Our target is the bacterial ribonuclease P protein component, with this sequence: MLAKYYKLNIAEFIKKRPSFVKKGPFFAVKIAANGLSYSRFGVVVGKKVNKRATERNKIKRIFYEAIRVRNLQNIAGNDVLIIVYPEINQFAREEVIKAVKGYEFV

We start from this nanobody: QVQLVESGGGLVQAGGSLRLSCAASGFTSSIIQMNWFRRAPGKEREFVAAIKWSGGRTFYTDSVQGRFTISRDHAKNTVSLQMNSLRPEDTAVYYCAAGVTIGGVVDIYWGQGTRVTVSA

Backbone model:
């Protein structure tokens, strides 16, 4: 589980203009400078992806675990918002995990 | 492991310029981001600027935006900080820091620092 200290305040972030945007196979990544010695991450999974909150939280955990295992929060200066799209439902769970584990979010 | 050595610090009058340099050695192929931080007397270390080693995307803290420029030289494994329009509040020890990945895991390496003093 990624520590709370490294979790992005999503409500505050969406008021900003991102400095960089990139896309994965079933998500978008928006990046803004944060002025800190570390990076923060937030993951949004909307009801269009899955109506059940428990299933949305399972999807979020896939991303947060990939970030935690690689210590991506240790890179300075990035606030990173990950927005998951319904296209994730077109992938097997194993494919989702593999794509997320290898992705360069920072 | 990565070793970082800063240079270029000194005394300068307000409005002046300085160029800091940081040389990296060791496992430099593992570097993914280079950074400048600073620590003013009695304050905590704060982020100044960063550059992604691949692609060259840059980030700055608000107070230096438009005045400082971070750049990299792949051949020399160096990162530089051009500091223009210096102000007394820029007085600090400036530290180079490298984000590296070893075995897929990110770690941070720090230099010893170089002192910058901006007189009124």

Every structure and every effect on binding here is a computed estimate, presumably a reasonable one, and none is a measurement.

## Design 1: I32->V

For our first replacement, I32->V in the binder's CDR1, the model predicts essentially unaltered binding. The isoleucine rests against target I75, and so does the valine, which is one carbon smaller. Elsewhere, binder F37 loses touch with target A76, and binder V106 with target L72, at no evident cost. Either branched hydrophobic side chain seems to serve here. The starting nanobody remains the parent, meaning the best design so far, on which the next is built.

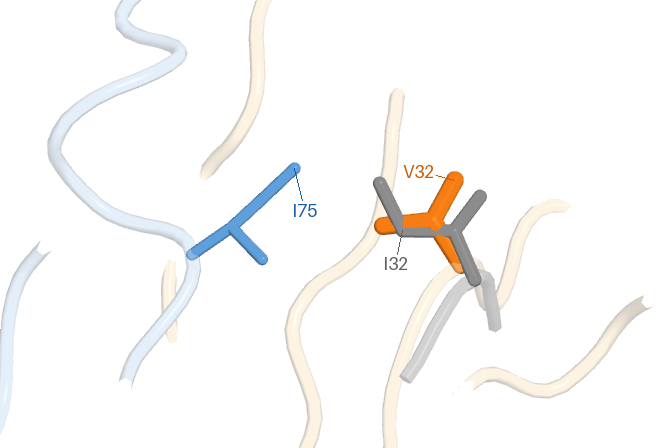
Here is I32->V beside target I75, with the old side chain in gray, the new one in orange and the target residue in blue. In every panel, a dashed line is a polar contact in that particular model; some don't hold up in repeat predictions, and the text doesn't count them.

## Design 2: Q33->E

Next door, under Q33->E, predicted binding is impaired. The glutamine lies against target I75 and hydrogen-bonds to the backbone of target A76. Glutamate keeps both contacts, and the only loss is between binder V106 and target L72, which we just saw go without harm. So the contacts don't explain this result, though a negative charge may be costly to bury beside a hydrophobic residue. We keep Q33.

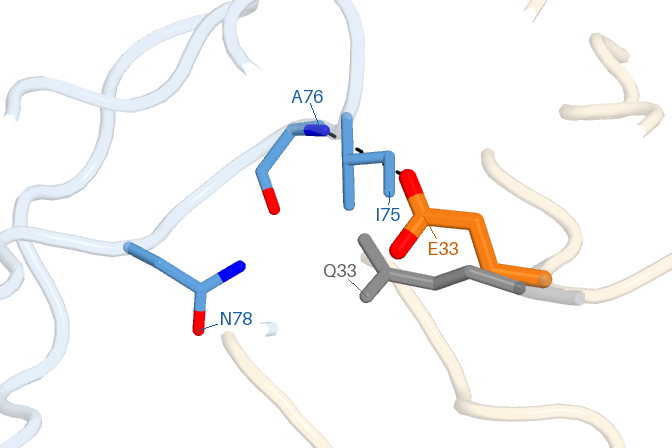
We see Q33->E with target I75, A76 and N78.

## Design 3: V105->D

Over in CDR3, think of V105->D as a large downgrade to predicted binding. In the parent, this valine sits against target N71. With aspartate, the model cannot place the nanobody reliably, so we have no new contacts to read. Plausibly, a carboxylate gives up too much of its surrounding water on entering a spot that suits valine. The parent stands.

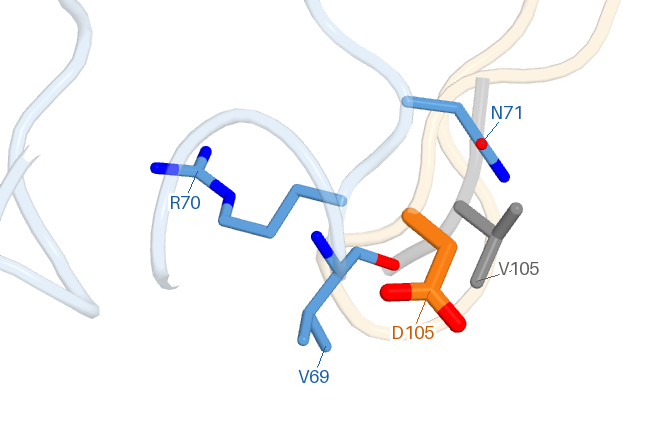
This is V105->D near target V69, R70 and N71.

## Design 4: V105->W

At the same position, the expected effect of V105->W is that binding gets weaker. Again the valine's contact with target N71 gives way to an uncertain placement, although the penalty is smaller than with aspartate. Tryptophan is largely hydrophobic, so that property alone is apparently not enough, and the side chain may also need to be compact. Valine stays.

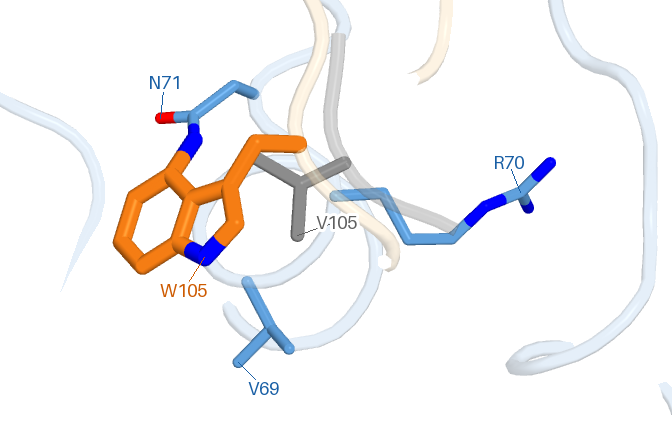
Target V69, R70 and N71 accompany V105->W in this view.

## Design 5: G99->A

Per the model, G99->A in CDR3 probably enhances recognition of the target. The glycine only grazes target I75, and the same goes for the alanine. What changes lies farther along the loop: the backbone of binder G104 gains a hydrogen bond to target R70, while that of binder V106 loses its bond to target N74.

Why would a methyl group matter? Alanine allows fewer backbone shapes than glycine, so it may steady the loop, though that is an inference. This design becomes the parent, and we carry A99 forward.

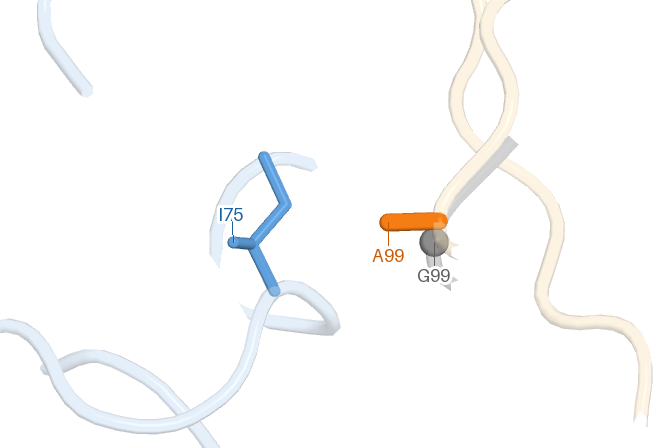
Here G99->A appears next to target I75.

## Design 6: I32->W

Back in CDR1, we have I32->W, and the predicted outcome is a loss of affinity. Where isoleucine touches target I75, tryptophan reaches target L72 and E104 as well. But CDR3 gives something up: binder G104 loses its hydrogen bond to target R70, and binder V106 comes off target N71. The big ring may be crowding the neighboring loop, which would fit with the smaller valine being tolerated. Notice that one residue can touch more of the target while the design as a whole suffers. We keep I32.

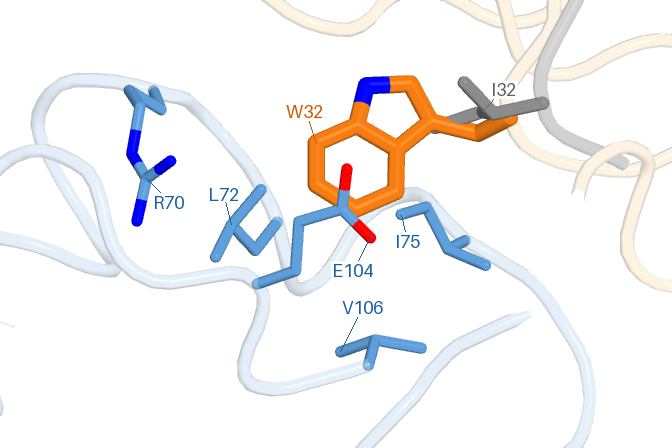
We see I32->W among target R70, L72, I75, E104 and V106.

## Design 7: F59->N

For F59->N in CDR2, the model returns about the same binding. In the parent, the ring leans on target A33 and N78. Asparagine keeps A33, trades N78 for target G77, and hydrogen-bonds to that glycine's backbone. Meanwhile, binder K52 gains a salt bridge with target E104 and settles against target V106, and binder I108 leaves target N74. The new polar contacts perhaps make up for the missing ring. With no net gain, the parent is unchanged.

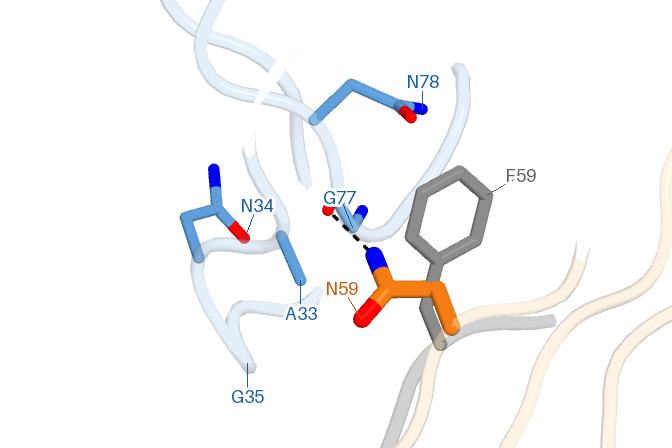
This view shows F59->N with target A33, N34, G35, G77 and N78.

## Design 8: A99->I

Under A99->I, modelled binding is severely impaired. The alanine just brushes target I75, and with isoleucine there is no trustworthy arrangement of the complex to inspect. A light contact can look like room to grow, but this result suggests little space is available, at least for a branched side chain. We stay with alanine.

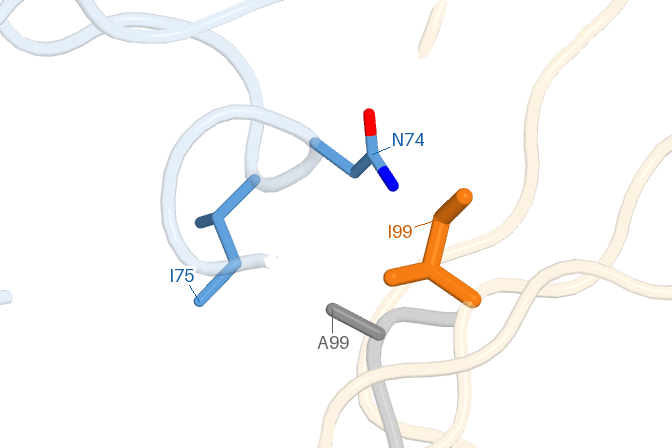
Here is A99->I beside target N74 and I75.

## Design 9: D107->S

Think of D107->S, in CDR3, as a neutral replacement for predicted binding. Neither the aspartate nor the serine makes lasting contact with the target. Although its neighbor, binder V106, is part of the interface, the charge at position 107 seems to matter little. The replacement isn't carried forward.

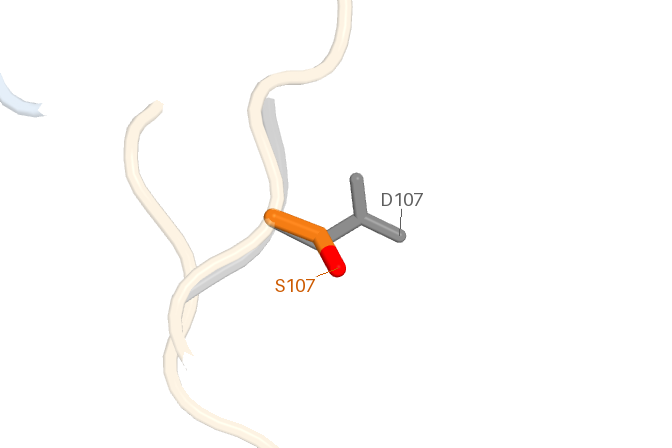
D107->S appears alone, with no target residue close enough to draw.

## Design 10: F59->R

The expected effect of F59->R is that binding gets neither stronger nor weaker. In place of the ring's contacts with target A33 and N78, arginine lies along target A33 and G77 and hydrogen-bonds to target S19 and N78. Binder F47 picks up target S37, and binder K52 forms a salt bridge with target E104, but binder G104 loses its bond to target R70.

Aromatic, neutral polar and positively charged side chains all come out alike here, probably because this patch offers both surface to rest on and hydrogen-bond partners. The parent keeps F59.

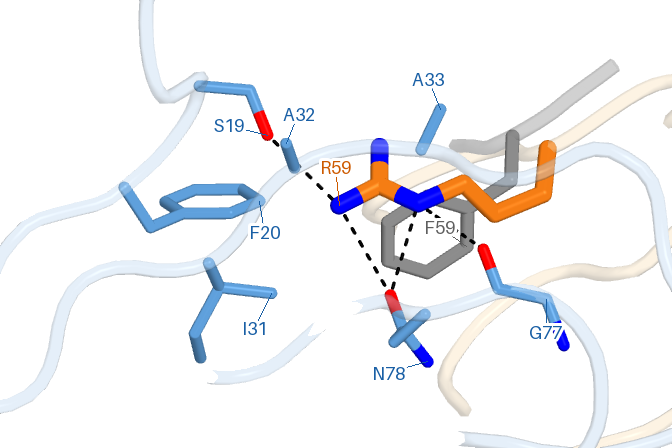
We see F59->R with target residues including S19, A33, G77 and N78.

## Design 11: A99->W

According to the model, A99->W probably impairs recognition of the target, and by a lot. Alanine's glancing contact with target I75 gives way to a complex too uncertain to interpret. As with isoleucine, excess bulk is the natural suspect, and a rigid double ring would be especially hard to accommodate. Alanine stays.

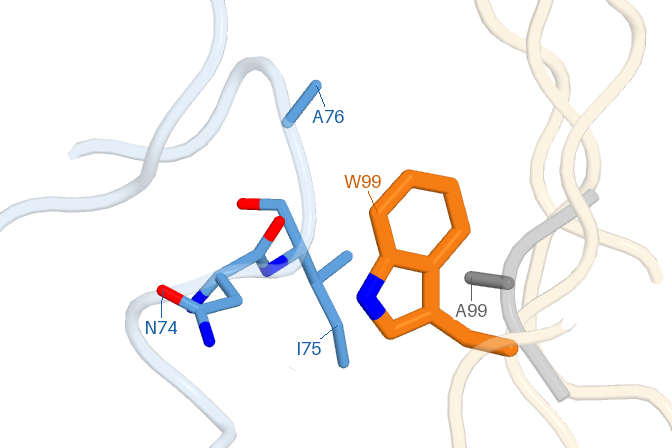
This is A99->W near target N74, I75 and A76.

## Design 12: Q33->T

Now take Q33->T, where the prediction is a large loss of affinity. Threonine hardly reaches target I75, and the glutamine's hydrogen bond to the backbone of target A76 is gone. Binder G104 also loses its bond to target R70. A salt bridge from binder K52 to target E104 and a hydrogen bond from the backbone of binder V106 to target N74 don't make up the difference.

Put this beside the glutamate result, and position 33 appears to need both length and a neutral amide. We keep the glutamine.

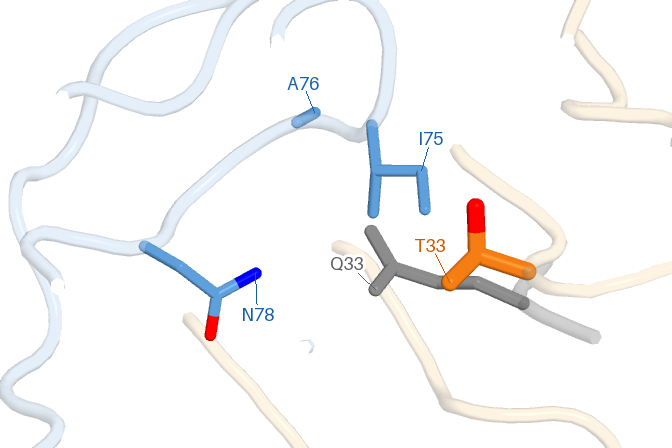
Target I75, A76 and N78 are drawn around Q33->T.

## Design 13: A99->M

For A99->M, the model's answer is greatly impaired binding. Alanine sits at the very edge of target I75, while the methionine design has no dependable placement on the target. Methionine is unbranched and flexible, so it could adapt if shape were the only obstacle. Together with isoleucine and tryptophan, it points to a limit on size. The parent holds.

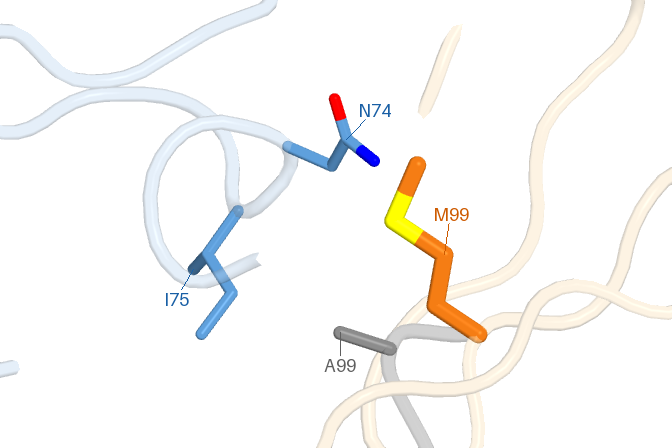
Here A99->M appears with target N74 and I75.

## Design 14: G104->L

Under G104->L in CDR3, computed binding is preserved. The glycine hydrogen-bonds to target R70 through its backbone. Leucine keeps that bond and lays its side chain against target R70 and K101. There is evidently room, but contact with these long, flexible, charged residues may be worth little. We continue with glycine.

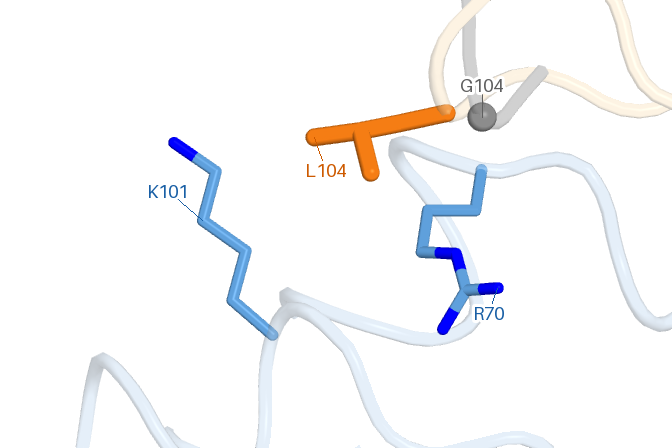
We see G104->L beside target R70 and K101.

## Design 15: K52->L

In CDR2, think of K52->L as a major downgrade to expected binding. The lysine donates a hydrogen bond to the backbone of the target's V106, its last residue. Leucine is shorter and its side chain has no donor, and with it the model fails to settle on a convincing complex. Reach, hydrogen bonding and positive charge could all matter, and this replacement can't separate them. Lysine stays.

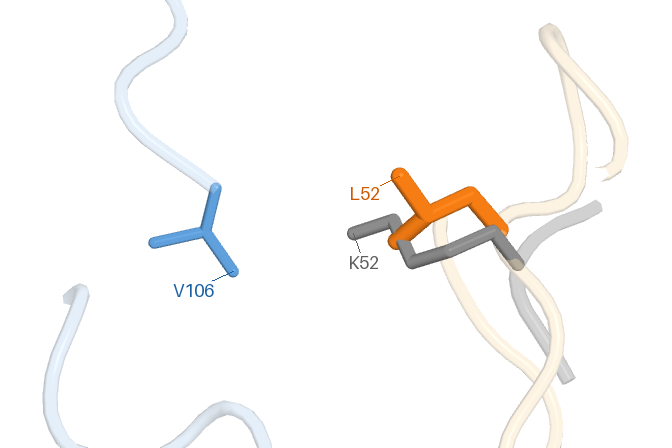
This view shows K52->L with target V106.

## Design 16: R57->I

The predicted effect of R57->I, also in CDR2, is that binding gets stronger. Both side chains rest on target F20, but a compact hydrocarbon may suit that ring better than a long, charged arginine does. The neighbors adjust too. Binder K52 releases the backbone of target V106, moves against target F20 and hydrogen-bonds to target N78, and binder Q33 also bonds to N78. The gain could come from the isoleucine's own contact, from this rearrangement, or from both. We carry I57 forward.

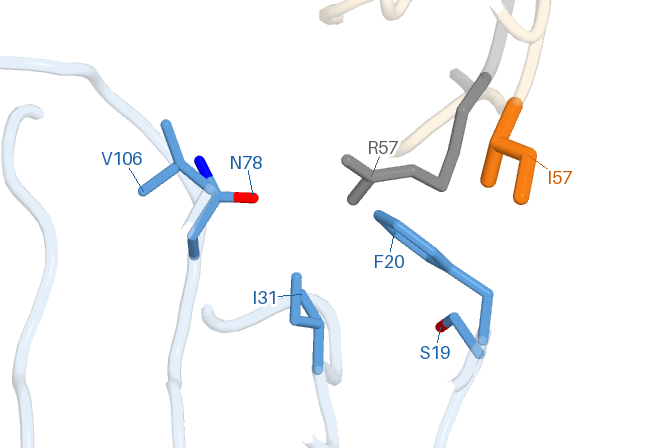
Here is R57->I among target S19, F20, I31, N78 and V106.

## What this target wants

The best design overall is G99->A + R57->I. It is predicted to bind far better than the starting nanobody, and its interface is modelled with confidence.

Here is its sequence: QVQLVESGGGLVQAGGSLRLSCAASGFTSSIIQMNWFRRAPGKEREFVAAIKWSGGITFYTDSVQGRFTISRDHAKNTVSLQMNSLRPEDTAVYYCAAAVTIGGVVDIYWGQGTRVTVSA

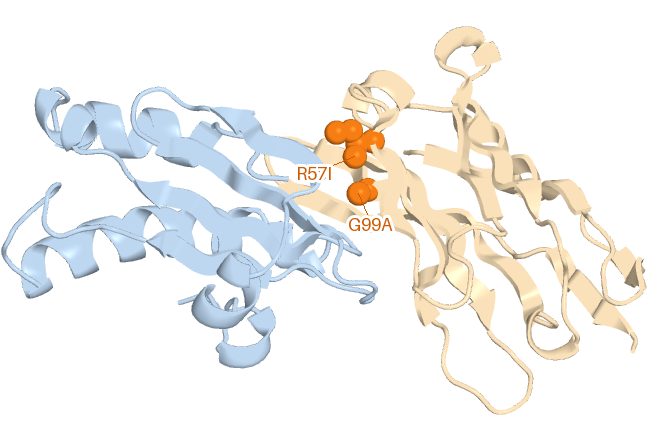
In the whole final complex, the target is pale blue, the binder is pale orange, and the side chains changed by G99->A + R57->I are orange spheres.

So what do the predictions favor? First, they favor a snug fit around target I75, made by binder I32, Q33, A99 and V106. Position 32 suits isoleucine or valine. Position 33 does best with glutamine, whose neutral amide reaches target A76 and N78. At position 99, alanine beats both glycine and every larger residue tried.

Second, around target F20 and N78, they favor hydrophobic isoleucine at binder position 57 and the long, hydrogen-bonding lysine at 52. Binder position 59 is more forgiving, accepting phenylalanine, asparagine or arginine, although those were compared before I57 arrived.

Third, they favor CDR3 lying along target R70 and N71, with backbone hydrogen bonds from binder positions 104 and 106 and a compact valine at 105. Leucine at 104 and serine at 107 are tolerated without benefit. The binder's framework residues F37 and F47 complete the interface against the target loops around S37 and A76, but neither is varied here.

Finally, the predictions argue against tryptophan at binder position 32 or 105, anything bulky at 99, a negative charge at 33 or 105, and side chains that give up the reach and hydrogen bonds of Q33 or K52.